# Binder mutations at a strand edge of a Pseudomonadaceae methyltransferase domain

The binder covered an exposed β-strand and the neighbouring helices of a methyltransferase domain-containing protein from Pseudomonadaceae. All structures and binding effects described here were model predictions, not experimental findings.

Target: MQDQHFDDLSIRFAQKIYGSNKGAIRLAVLQADITEVVPQRPLRVLDIGAGLGHMALWLAQQGHQVTLVEPALAMLEAAQQRFRDAQCQATFIHADWQSFTEQHQQPYDLVLCHAVLEWLAQPSAILTALHRLTATDGWLSLAFYNKDGLILQNLRKH

Starting binder: DDDLFRLLLRVEDGRLVVVRSFVDPADPKRKVSPSVTDDARLIIRDPDGRVVLDLPVGAVVVVRRN

The binder's first strand paired with target residues 137–144 through backbone hydrogen bonds. Each variant was compared with the parent sequence, the best design up to that point. Mutations always refer to the binder.

## F5E, L8M, L9A and P47E

Binder F5 touched target F144, N146 and L152; L8 touched V37, W139 and S141; L9 touched L140 and L142; and loop residue P47 touched G149. The mutations appeared detrimental to predicted binding. The binder moved and M8 reached target D33 and I34, but E5 and A9 gave up hydrophobic packing, a plausible cost.

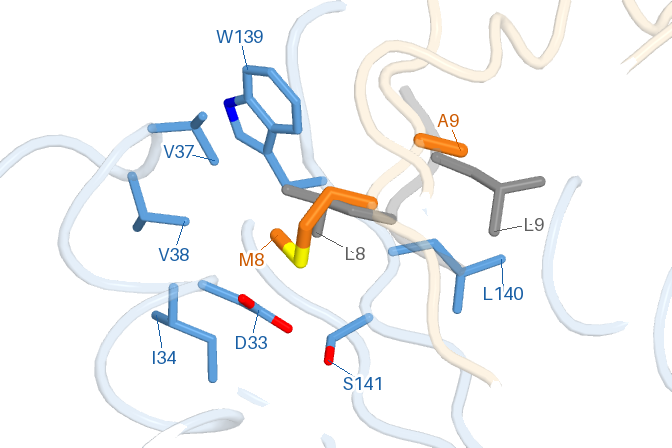
L8M and L9A near target D33 and W139, with old side chains gray, new ones orange and target residues blue. Each close-up shows one of several predicted models, with close polar atoms joined by dashes; only those that persist from model to model count as bonds in the text.

## D2E and V11Q

Loop residue D2 contacted target Y145, N146 and K147, and strand residue V11 contacted T134 and T136. Predicted target engagement improved, and this variant became the parent sequence. The binder repositioned, with E2 keeping only target Y145 and Q11 adding A135. A longer polar side chain may have suited that loop, although neither mutation was isolated.

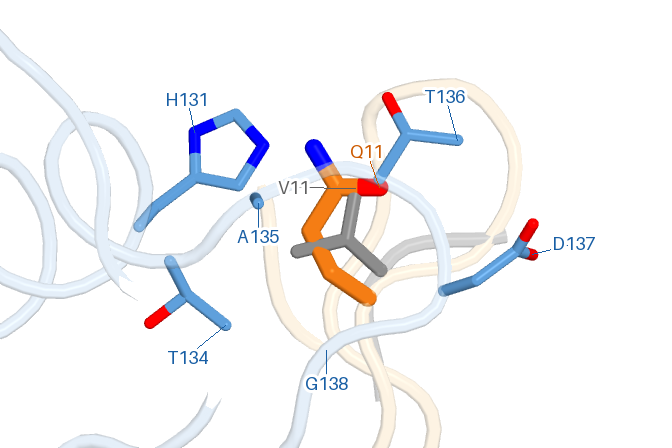
V11Q beside target T134, A135 and T136.

## D3V and F5I

Binder D3 made a backbone hydrogen bond to target N146, and F5 lay against F144 and N146. What followed for modelled binding was impairment. Backbone pairing survived a change in pose, but I5 lost target N146, suggesting that the ring covered this patch better.

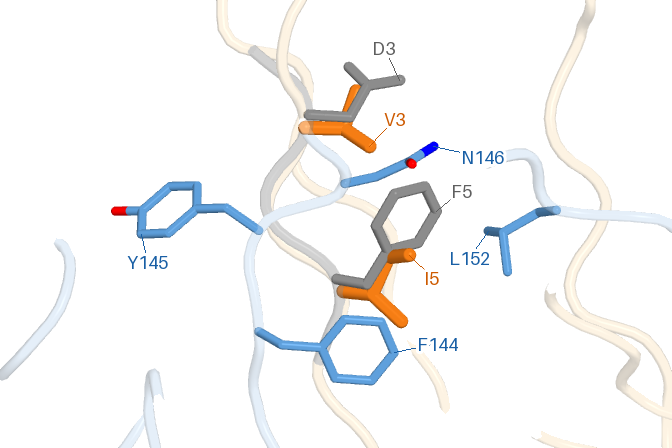
F5I and D3V near target F144 and N146.

## R6V and F22Y

Binder R6 touched target L30, formed a salt bridge with D33, and hydrogen-bonded to S141 and L142. F22, on the second strand, also touched target D33. The pair appeared unfavorable for predicted binding. V6 kept only target L30, a loss that Y22's new hydrogen bond to D33 apparently did not offset.

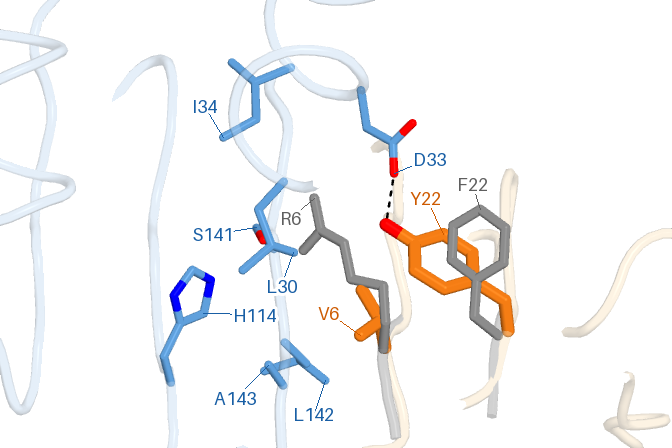
R6V and F22Y around target L30 and D33.

## D1S, L4W, L7Y and L9T

Binder D1 grazed target K22, L4 sat among R26 and A143–Y145, and L7 and L9 both met L142. Predicted engagement fell sharply. W4 added target L30, but neither Y7 nor T9 packed against L142. Uncovering that hydrophobic residue may have contributed.

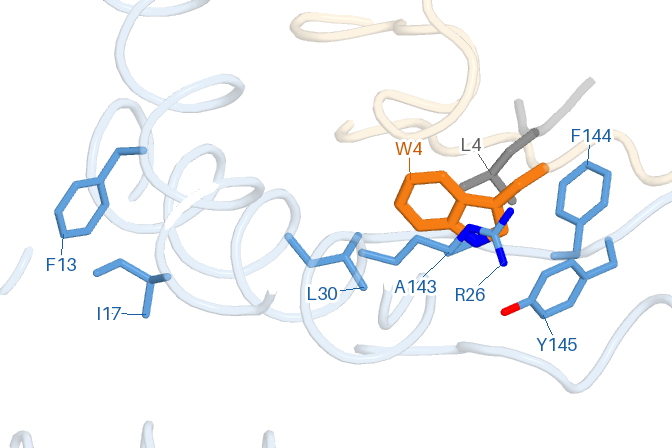
L4W among target R26, L30 and Y145.

## R10E, V19P, R20N and D24E

Binder R10 and V19 touched target W139, while salt bridges joined R10 to target D137, R20 to D33 and E36, and D24 to R26. Modelled binding was severely impaired, and the binder could not be placed reliably. Removing arginines near acidic residues and putting proline in a strand were both plausible causes.

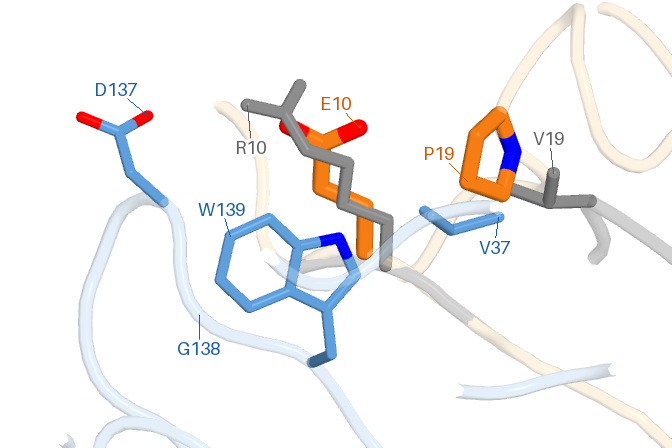
R10E and V19P near target D137 and W139.

## L7N and R10N

Binder L7 paired with and lay against target L142, and R10 engaged D137 and W139. The mutations appeared strongly detrimental to predicted binding. No dependable complex emerged, so contacts could not explain the loss, though N10 lacked arginine's charge and reach.

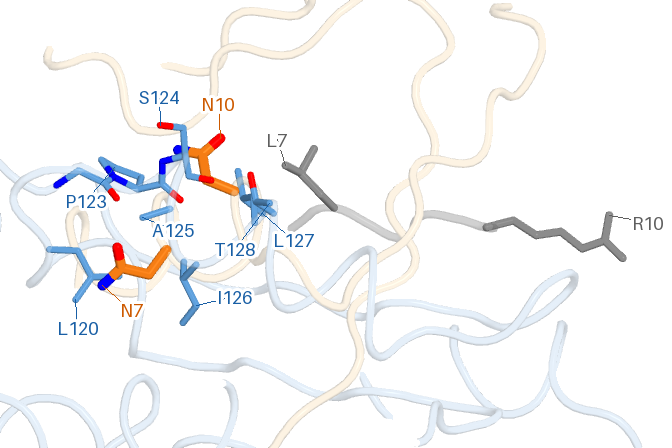
L7N and R10N, overlaid on the parent pose, with target L120 and Q122–T128.

## E2A, R6Y, R10F and Q11K

Binder E2 touched target Y145, R6 and R10 formed salt bridges with D33 and D137, and Q11 met T134–T136. Predicted engagement was comparable to that of the parent sequence, which was retained. Both salt bridges disappeared, but Y6 covered target L30 and S141–A143, F10 kept W139, and K11 hydrogen-bonded to the H131 and T134 backbone. These contacts may have compensated.

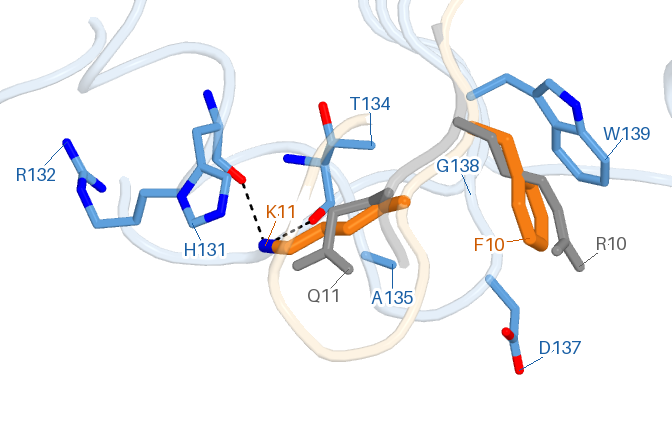
Q11K and R10F near target H131, T134 and W139.

## R10L and L16F

Binder R10 engaged target D137 and W139, and second-strand L16 touched H131 and L140. No net effect on modelled binding followed. L10 kept the packing without the salt bridge, while F16 added target L130 and T134. Charge at position 10 thus seemed dispensable in this combination.

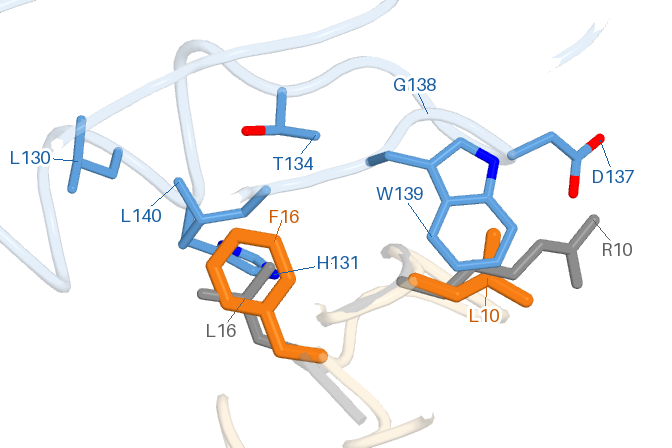
L16F and R10L near target L130, H131 and W139.

## R10Y and L16T

The same binder residues, beside target W139 and L140 respectively, were changed again. This pair appeared detrimental to predicted binding. Y10 hydrogen-bonded to target D137 and T16 to H131, but T16 lost L140. Since other uncharged residues had been tolerated at position 10, the smaller, polar T16 was the likelier cause.

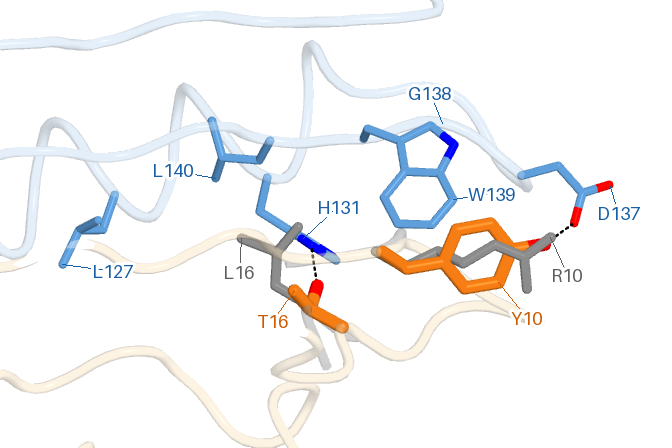
R10Y and L16T near target H131, D137 and L140.

## L8Q and P25S

Binder L8 touched target V37, W139 and S141, and loop residue P25 touched R26, V29 and L30. Predicted engagement was essentially unchanged. Q8 kept target V37 and W139 and hydrogen-bonded to D33, perhaps balancing the loss of steady contact at position 25.

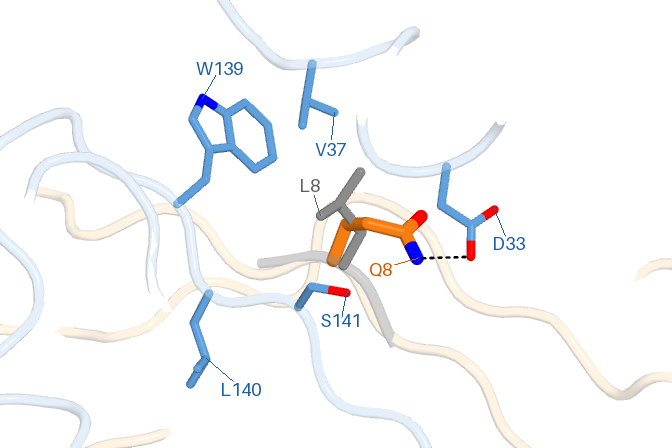
L8Q between target D33, V37 and W139.

## L4Y and G14H

Binder L4 lay against target R26 and A143–Y145, and loop residue G14 hydrogen-bonded through its backbone to H131. Modelled binding saw no net change. Both replacements preserved these contacts, suggesting room for larger side chains but little benefit.

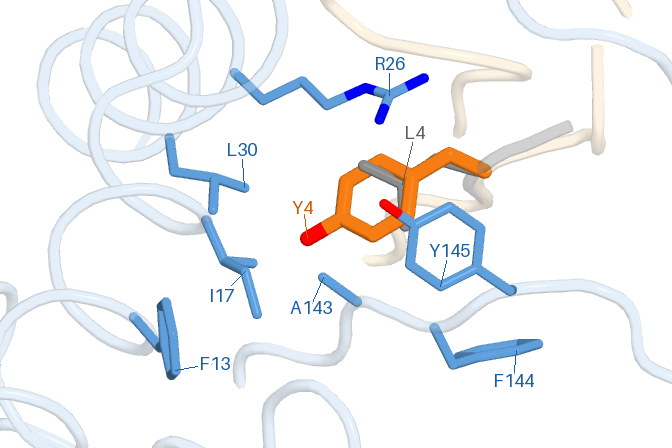
L4Y beside target R26, F144 and Y145.

## R6T, Q11I, P25V and A26W

Binder R6 bridged to target D33, Q11 met T134–T136, P25 touched R26, V29 and L30, and A26 touched K22. The set appeared to weaken predicted binding. In an altered pose, T6 lost its polar bonds, I11 lost target A135 and T136, and the mutated loop largely disengaged. Any of these could have mattered.

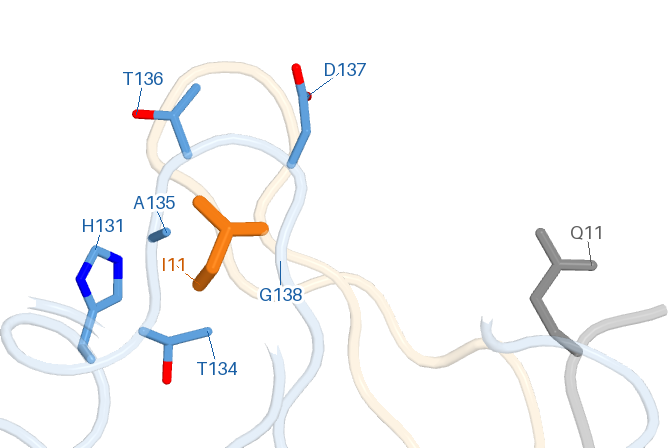
Q11I near target H131 and T134, with the parent binder overlaid on the new pose.

## Q11V and L53F

Binder Q11 contacted target T134–T136, and fifth-strand L53 contacted F144. Predicted engagement was reduced. F53 kept its partner, whereas V11 lost target A135, consistent with a preference for length at position 11. Binder R20 also lost its salt bridge to target D33.

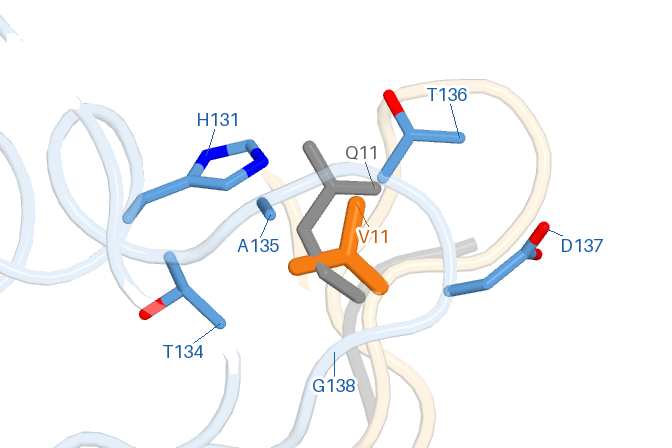
Q11V beside target T134–T136.

## R6Q and L8V

Binder R6 bonded to target D33, S141 and L142, and L8 lay against V37 and W139. Impairment of modelled binding followed. Q6 retained only target L30 and V8 merely brushed its neighbours, so both side chains probably offered too little reach.

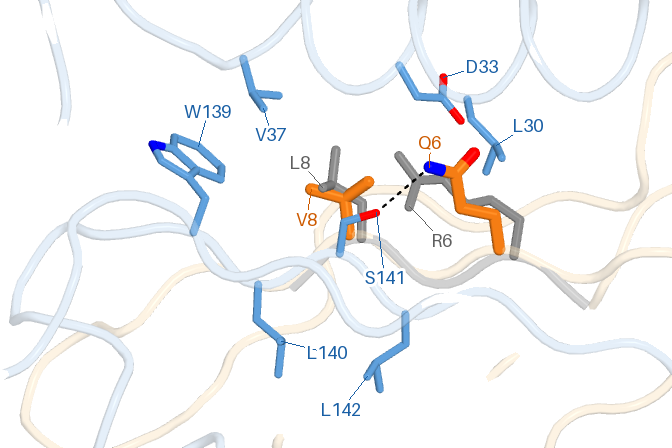
R6Q and L8V near target D33, V37 and W139.

## D3Q, F5I, Q11R and P56W

Binder D3 and F5 met target N146, Q11 met T134–T136, and fifth-strand P56 skimmed S124 and L127. The combination appeared detrimental to predicted binding. R11 gained hydrogen bonds to the target H131 and T134 backbone, but I5 again lost N146, which may have outweighed them.

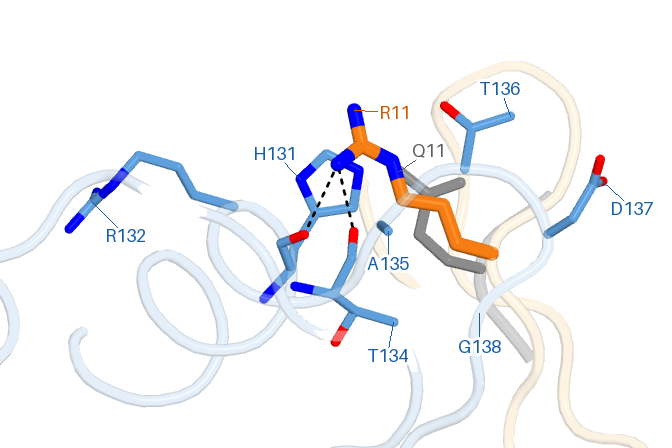
Q11R near target H131 and T134.

## E2A, L4F, L8A and L16K

Binder E2 and L4 touched target Y145, L8 touched V37 and W139, and L16 touched H131 and L140. Predicted engagement dropped steeply, leaving no trustworthy binding mode. Truncating L8 and placing a charge beside target L140 were plausible, though unseparated, causes.

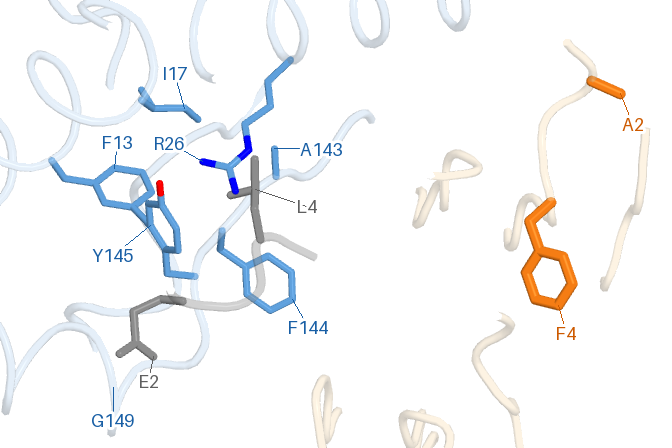
L4F and E2A, overlaid on the parent pose, near target R26 and Y145.

## L7N, Q11R, A26W and P56Q

Binder L7 touched target L142, Q11 met T134–T136, A26 touched K22, and P56 skimmed S124 and L127. Modelled binding was enhanced, making this variant the parent sequence. N7 still touched target L142 and added a hydrogen bond to its backbone, while R11 bonded to the H131 and T134 backbone. Q56 bonded through its backbone to target S124, and W26 made no lasting contact.

The new hydrogen bonds plausibly helped, but no mutation could be credited alone. L7N, Q11R and A26W had each appeared in poorer variants, so their partners evidently mattered.

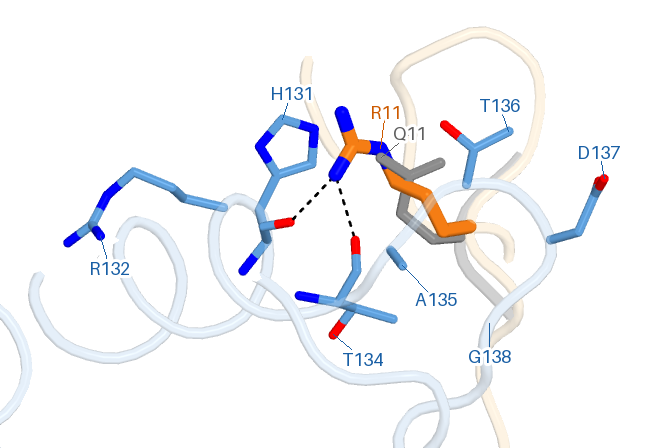
Q11R beside target H131 and T134–T136.

## The final design

The last variant was the best overall, with a confidently modelled interface and far better predicted binding than the starting binder. It carried D2E, L7N, V11R, A26W and P56Q.

Final binder: DEDLFRNLLRREDGRLVVVRSFVDPWDPKRKVSPSVTDDARLIIRDPDGRVVLDLQVGAVVVVRRN

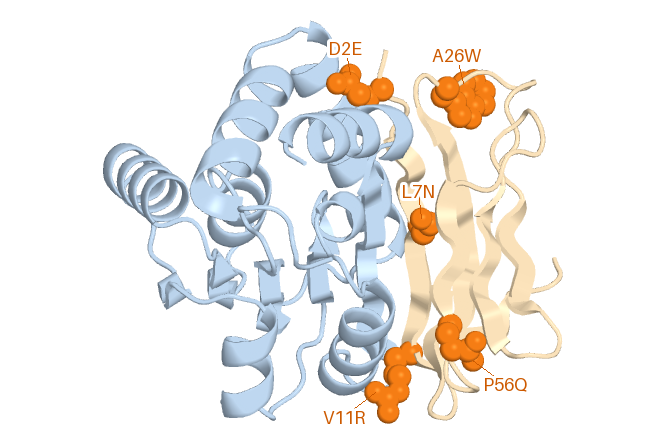
The final complex, with the target pale blue, the binder pale orange and side chains differing from the start as orange spheres.

## What the predictions favored

The predictions favored a binder strand whose positions 5, 7, 9 and 11 paired with the backbone of target F144, L142, L140 and D137–G138. Phenylalanine suited position 5, leucine position 9, and leucine or phenylalanine position 16, together covering the target's hydrophobic strand residues. Position 7 accepted leucine or, in the final combination, asparagine. Position 11 appeared to prefer a long polar side chain reaching toward target H131 and T134.

On the strand's other face, position 4 accepted leucine or tyrosine, and position 6 arginine near target D33 or a broadly packing tyrosine. Position 8 accepted leucine or glutamine, and position 10 arginine, leucine or phenylalanine against target W139.

Variants fared worse when they replaced F5, shortened positions 6, 8 or 9, put β-branched residues at 11, or introduced glutamate or asparagine at 10 or polar residues at 16. Because every variant combined mutations, these preferences remained inferences.